# A minibinder on the strand edge and loops of a KaiB family protein

The binder covers an exposed β-strand edge, the neighbouring loops and parts of the flanking helices on its target, a circadian clock KaiB family protein from an Actinomycetota bacterium. All structures and binding effects here are computed, and only experiments could confirm them.

Target sequence: MNVGDEMATYSYRIYVVANRPSSRAALDNLRALCEASVPGDYELEVVDVLHQPDRAEVARIMVTPTVVKLAPLPRRRVIGDLSDRRLAAIALDLFGHEDEATRGGMR

Starting design, 63 residues: SVDDLSEDELRELVRELLDVLESKGYDVNRRRALRNLPSMRRIIRENGGIPPPMYVYPDDEDQ

Folding the sequences together gives this model.
Amino acid sequence: MNVGDEMATYSYRIYVVANRPSSRAALDNLRALCEASVPGDYELEVVDVLHQPDRAEVARIMVTPTVVKLAPLPRRRVIGDLSDRRLAAIALDLFGHEDEATRGGMR
Amino acid sequence: SVDDLSEDELRELVRELLDVLESKGYDVNRRRALRNLPSMRRIIRENGGIPPPMYVYPDDEDQ
């Protein structure tokens, strides 16, 4: 978990190759899912595997983009650009929060 | 089933999966994938063959 006064309930790390369209799409989609589902209650770390190859090696990242849900347990990995938002939300334990967190209507 | 494949059969299936992923515009590390066959077997097992838009698998290695 990250250091700080408040810890987010949801923690994700996304492994990317910067400037690749699939990686940019995955990052954009992950941010959008988190903001729609758990605004203010998530942390997101971006790891560029070309800049930090040792981290990708230790994590056994064989394909980018790959998202790792670090919290809540259990950990889970998702390979892909997250373009199917409903499937991505289910895979990342974000499905249903949007429904439960009925927001006043501007979105 | 993927659990019944010989190592050589699994390697060939992994190469095919990596080709599909590359064709979708993803970036693959083939050497790391072939060095981590248990992880690749898990990906294939959890996702049932023909690849979906994304692959989901447990992160048991870090537990």

The binder's first helix and the loop after it lie against target Arg20, Ser22 and Val63. Its second and third helices gather around target Met62, and its strand pairs with the target stretch from Arg75 to Ile79.

## The approach to the strand and the loop near target Arg20

The first variant puts tryptophan in place of Met54, a binder loop residue nestled against target Val78, Leu87 and Ala88. Predicted binding is reduced. The tryptophan leaves that patch for target Ile79, taking over the backbone hydrogen bond from binder Tyr55. A rigid double ring probably fits poorly where flexible methionine can settle.

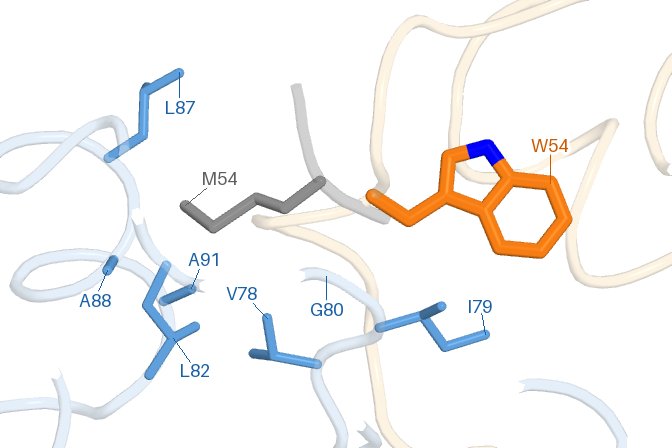
Tryptophan in place of Met54 near target Val78, Ile79, Leu87 and Ala88, with the old side chain gray, the new one orange and target residues blue. Each close-up shows one of several predicted models, with close polar atoms joined by dashes; only those that persist from model to model count as bonds in the text.

Next comes leucine in place of Asp27. This binder loop residue touches target Val17, forms a salt bridge with target Arg20 and shares a backbone hydrogen bond with target Thr64. The variant ranks far lower. Leucine keeps Val17 and Thr64 but loses all contact with Arg20, and a few contacts shift elsewhere. Leaving the arginine altogether may be the cost.

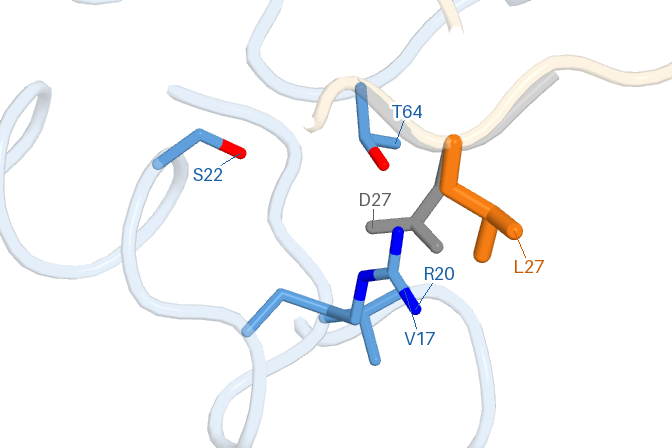
Leucine in place of Asp27, with target Val17, Arg20 and Thr64.

In the same loop, tyrosine goes in place of Gly25, whose backbone hydrogen-bonds to target Ser22. Predicted affinity is far lower, and the complex cannot be modelled reliably. Glycine allows backbone angles that other residues resist, so the turn out of the first helix may depend on it.

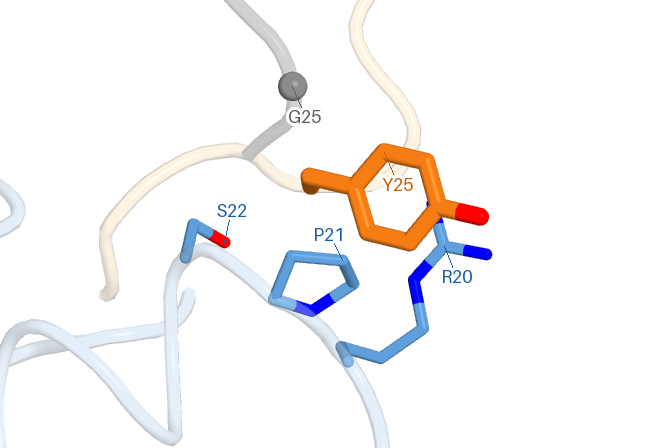
Tyrosine in place of Gly25, laid onto the earlier design's pose beside target Arg20, Pro21 and Ser22.

Aspartate in place of Pro53 alters a binder loop position just before the strand, with no lasting target contact. This variant outperforms the start in silico and becomes the running best. The aspartate only grazes target Ile79 and Gly80, while binder Arg32 loses its contact with target Ala56 and its salt bridge to target Glu57. These contacts do not explain the gain, though removing proline may relax the loop.

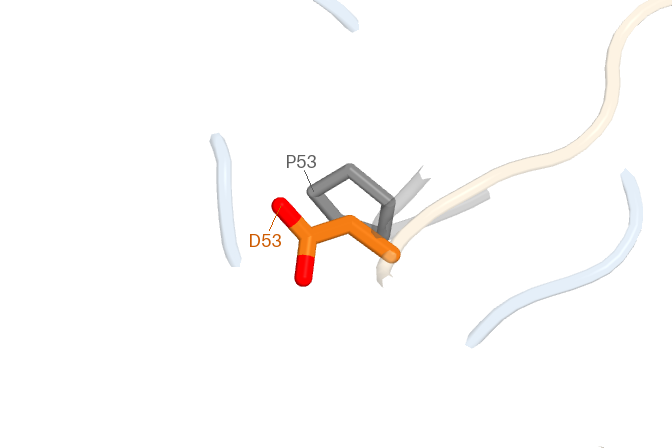
Aspartate in place of Pro53, with no target residue near enough to draw.

## The helices around target Met62

With Asp53 carried forward, the next swap is methionine in place of Ala33, which rests on target Met62 from the binder's second helix. Predicted binding is sharply reduced. The methionine also reaches target Val63, but binder Leu21 loses its own contact there. The longer side chain seems to crowd an already filled space.

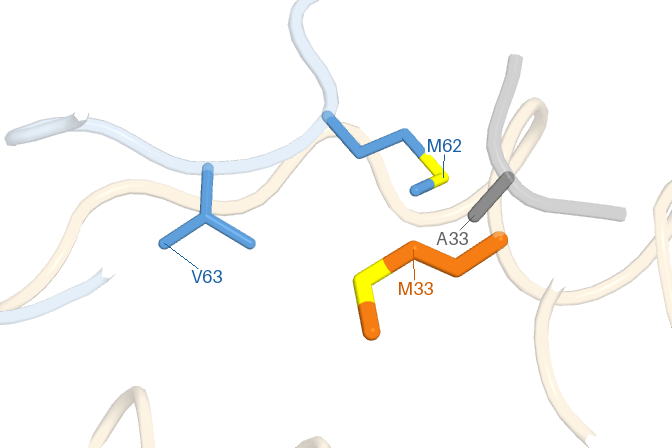
Methionine in place of Ala33, against target Met62 and Val63.

The binder's third helix takes two swaps: glutamate in place of Ser39, which brushes target Met62, and lysine in place of Arg42, which has no consistent target contact. The result is expected to be a much weaker binder. Yet Glu39 lies against Met62 and gains a salt bridge with target Arg77, while Lys42 stays clear. A charge beside the hydrophobic methionine could be costly, but the two swaps cannot be separated.

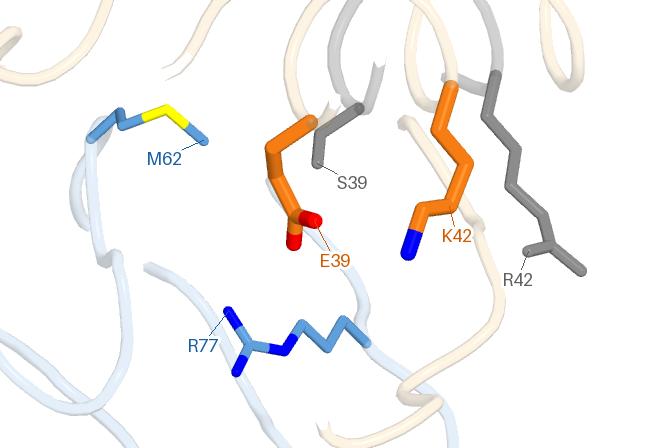
Glutamate in place of Ser39 and lysine in place of Arg42, with target Met62 and Arg77.

Isoleucine in place of Arg32 changes a second-helix residue that lies along target Glu57, Arg60 and Met62 and hydrogen-bonds to the backbone of target Ile61. It underperforms in silico by a wide margin. Isoleucine keeps the three packing partners, but its side chain cannot donate a hydrogen bond, which is the likely shortfall.

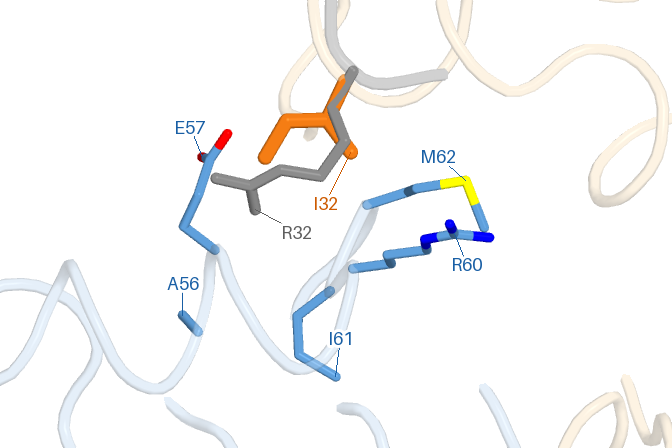
Isoleucine in place of Arg32, among target Glu57, Arg60, Ile61 and Met62.

Another variant has isoleucine in place of Ala33, the binder's small contact with target Met62. It ranks far below the running best. Isoleucine still meets Met62, but binder Leu21 again parts from target Val63. Two differently shaped side chains causing the same loss suggest that there is little spare room.

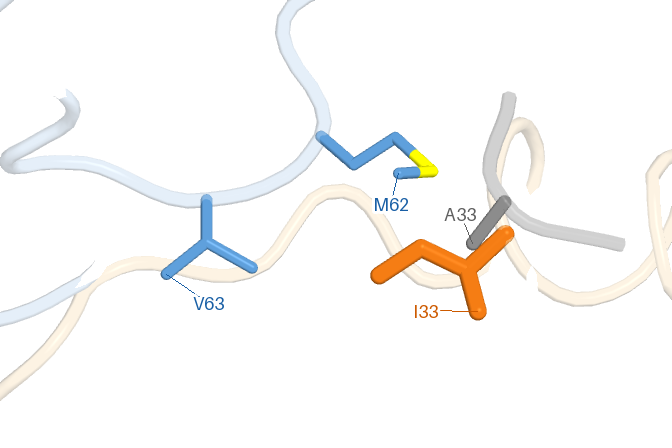
Isoleucine in place of Ala33, beside target Met62 and Val63.

## Backbone contacts and the interface rim

Aspartate in place of Asn29 is paired with glutamate in place of Asp53. Binder Asn29 touches target Met62 and shares a backbone hydrogen bond with it, while binder Asp53 skims target Ile79 and Gly80. Predicted affinity is much lower. Asp29 keeps both interactions, and Glu53 has no stable contact. Either swap could be responsible, and these small contact changes leave the drop unexplained.

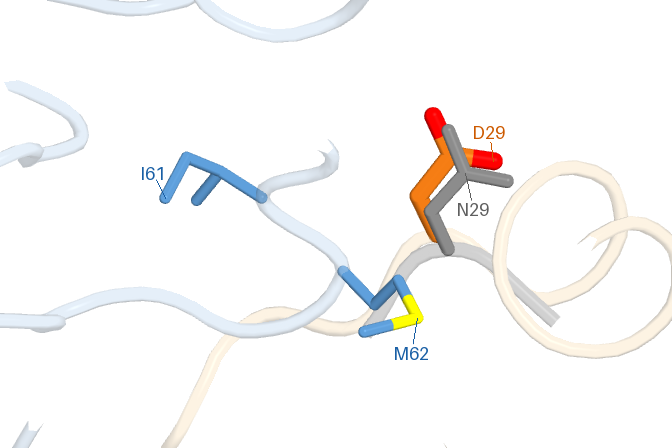
Aspartate in place of Asn29, next to target Ile61 and Met62.

The next variant combines alanine in place of Asp27 with glutamate in place of Tyr55. Binder Asp27 contacts target Val17, Arg20 and Thr64, and binder Tyr55 lies on target Ile79 and pairs with its backbone. Predicted binding is greatly reduced, and no dependable pose emerges. Alanine may be too short to reach Arg20, and glutamate is a poor cover for hydrophobic Ile79, but their shares of the loss are unknown.

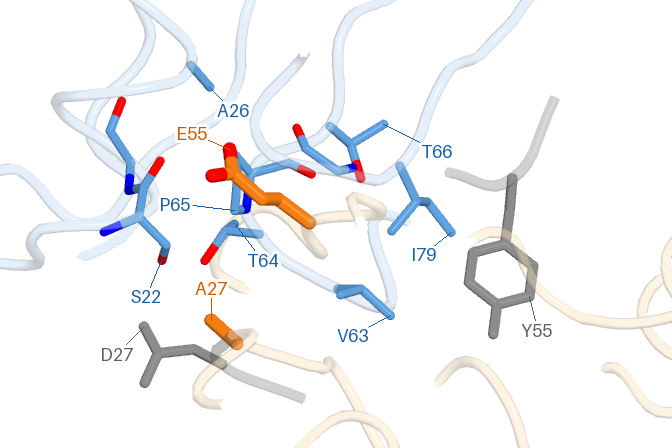
Alanine in place of Asp27 and glutamate in place of Tyr55, laid onto the earlier design's pose near target Ser22, Thr64 and Ile79.

Aspartate in place of Pro51 comes with asparagine in place of Gln63, the binder's terminal residue. Neither original residue holds a steady target contact. Predicted binding is improved, and this becomes the running best, keeping Asp53 as well. Neither new residue engages the target. Binder Arg32 regains its salt bridge to target Glu57, but it also does so in two much lower-ranked variants. The cause is unclear, and neither swap can be credited alone.

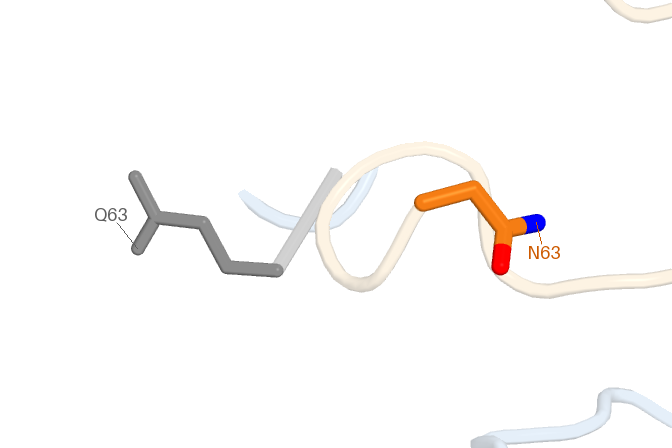
Asparagine in place of Gln63, with the old binder laid onto the new pose and no target residue close enough to draw.

## The binder's tail and loops

Threonine in place of Glu61 changes a binder tail residue with no regular target partner. Predicted binding is essentially unchanged, so the running best stays. Threonine lightly touches target Arg60 and Arg77, apparently too little to matter.

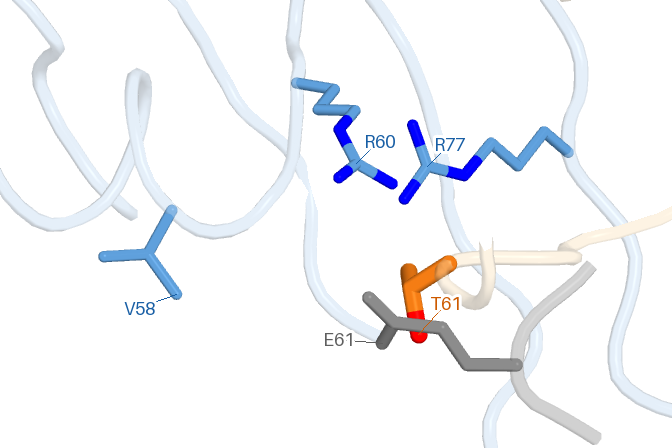
Threonine in place of Glu61, near target Val58, Arg60 and Arg77.

Then comes glutamine in place of Asp27, which in the running best has its salt bridge to target Arg20 and its backbone bond to target Thr64. The two designs rank about level, and aspartate is retained. Glutamine gives up the salt bridge but keeps the backbone bond and still lies against Arg20, suggesting that the charge is dispensable.

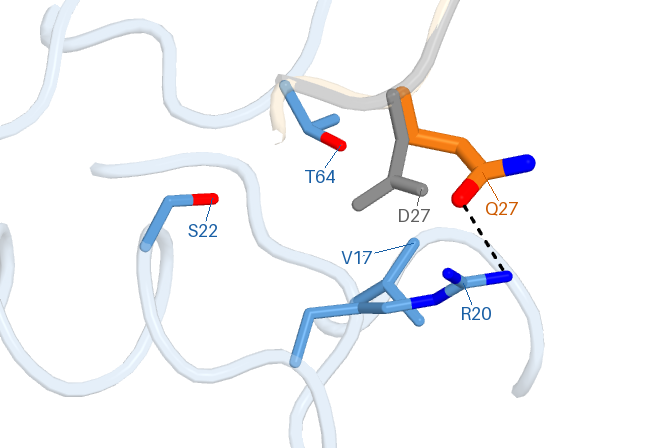
Glutamine in place of Asp27, with target Val17, Arg20 and Thr64.

Histidine in place of Asp27, the partner of target Arg20 and Thr64, is combined with phenylalanine in place of Asp59. That binder tail residue has a backbone hydrogen bond with target Arg75 and a salt bridge with target Arg77. Predicted affinity is lower. His27 keeps Thr64 and touches target Val17 and Arg20, without a salt bridge. Phe59 lies against Arg75 and Arg77 but loses both polar bonds. Since neutral glutamine is tolerated at position 27, the tail swap is the likelier cause, although it is not tested alone.

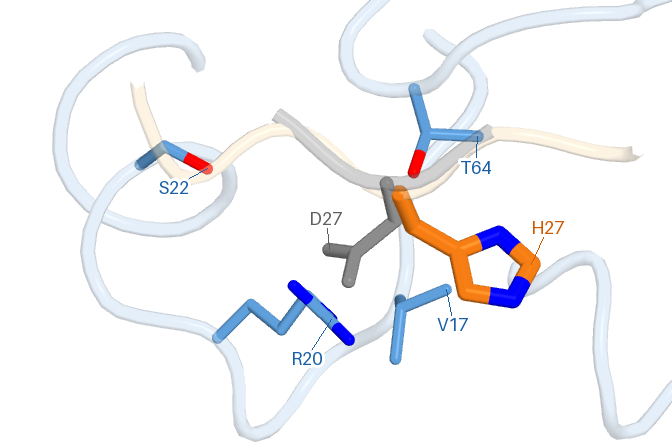
Histidine in place of Asp27, with target Val17, Arg20 and Thr64.

Serine goes in place of Asp53, which now just grazes target Leu87. The variant performs about like the running best in silico and is not adopted. Serine makes the same faint contact, and binder Arg32 loses its salt bridge to target Glu57. The earlier gain here may therefore owe more to removing proline than to adding charge.

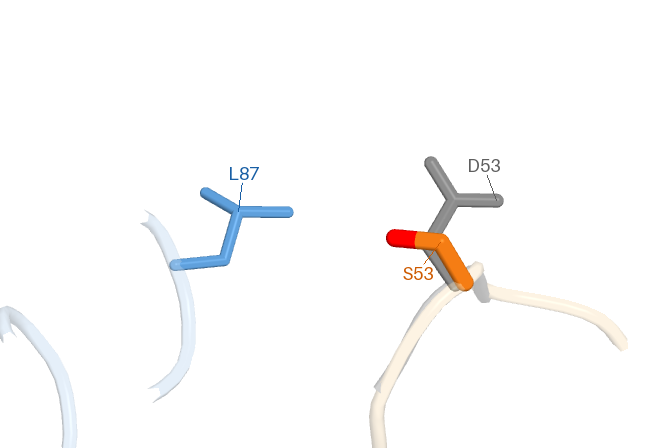
Serine in place of Asp53, beside target Leu87.

Isoleucine in place of Asp27 again changes the binder residue bonded to target Arg20 and Thr64. Predicted binding is about the same, and aspartate stays. Isoleucine forms no salt bridge but keeps the backbone bond and touches target Val17 and Arg20. Staying against Arg20 may be what separates it from leucine, though leucine is tested on an earlier design.

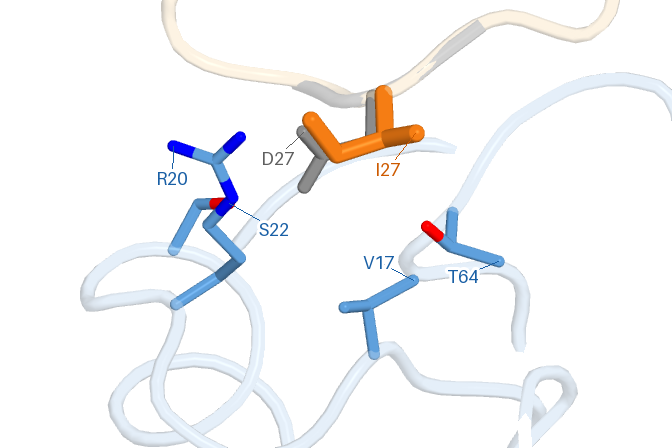
Isoleucine in place of Asp27, with target Val17, Arg20 and Thr64.

Another variant puts tryptophan in place of both Asn36 and Pro58. Asn36, in a binder loop, brushes target Arg60 and Met62, and Pro58, ending the binder's strand, brushes target Arg75. It is expected to be a weaker binder. Trp36 makes fuller contact with Arg60 and Met62, while Trp58 bonds to the backbone of target Arg77 and touches target Ile79. However, binder Met54 leaves target Val78 and Ala88, and binder Leu21 leaves target Val63. Together, the rings seem to gain contacts by disturbing established ones.

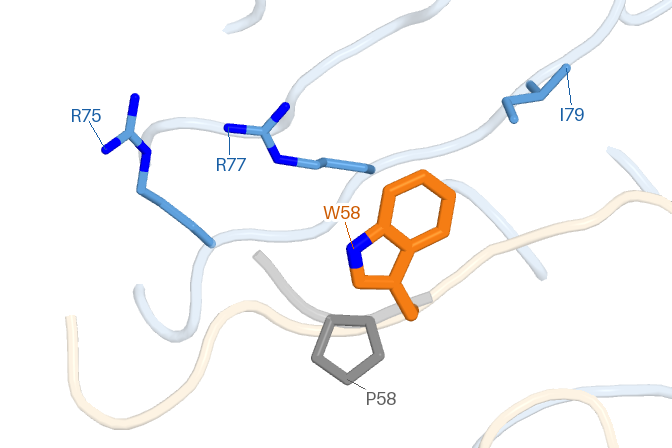
Tryptophan in place of Pro58, near target Arg75, Arg77 and Ile79.

## What this surface asks of a binder

The overall best design has aspartate in place of both Pro51 and Pro53, and asparagine in place of Gln63. It ranks far higher than the start and has a confidently predicted interface, though all three swaps lie at or beyond the rim.

Final design: SVDDLSEDELRELVRELLDVLESKGYDVNRRRALRNLPSMRRIIRENGGIDPDMYVYPDDEDN

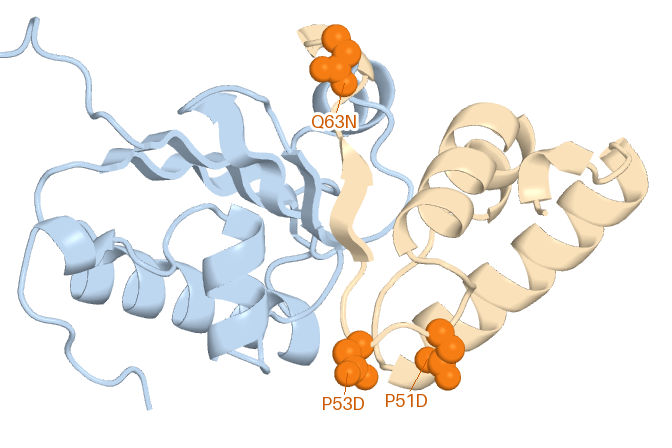
The whole final complex, with the target pale blue, the binder pale orange and side chains that differ from the start as orange spheres.

The predictions favor a binder strand and tail that pair with the backbone of target Arg75, Arg77 and Ile79, through Asp59, Tyr57 and Tyr55. Beside them, flexible, hydrophobic Met54 covers target Val78, Leu87 and Ala88. Around target Met62 and Val63, they favor a small binder residue at 33, a hydrogen-bonding arginine at 32 and undisturbed packing by Leu21 and Met40. In the binder loop near target Arg20, they favor glycine at 25 and a side chain at 27 that stays against the arginine, whether aspartate, glutamine or isoleucine. Tyr26, never varied, sits between them against target Pro65, Gly80 and Asp81.

Before the strand, aspartate is predicted to serve better than proline at binder position 53, and serine about as well as aspartate. The predictions discourage added bulk at binder positions 25, 33 and 54, leucine at 27, and new contacts that displace the existing hydrophobic packing.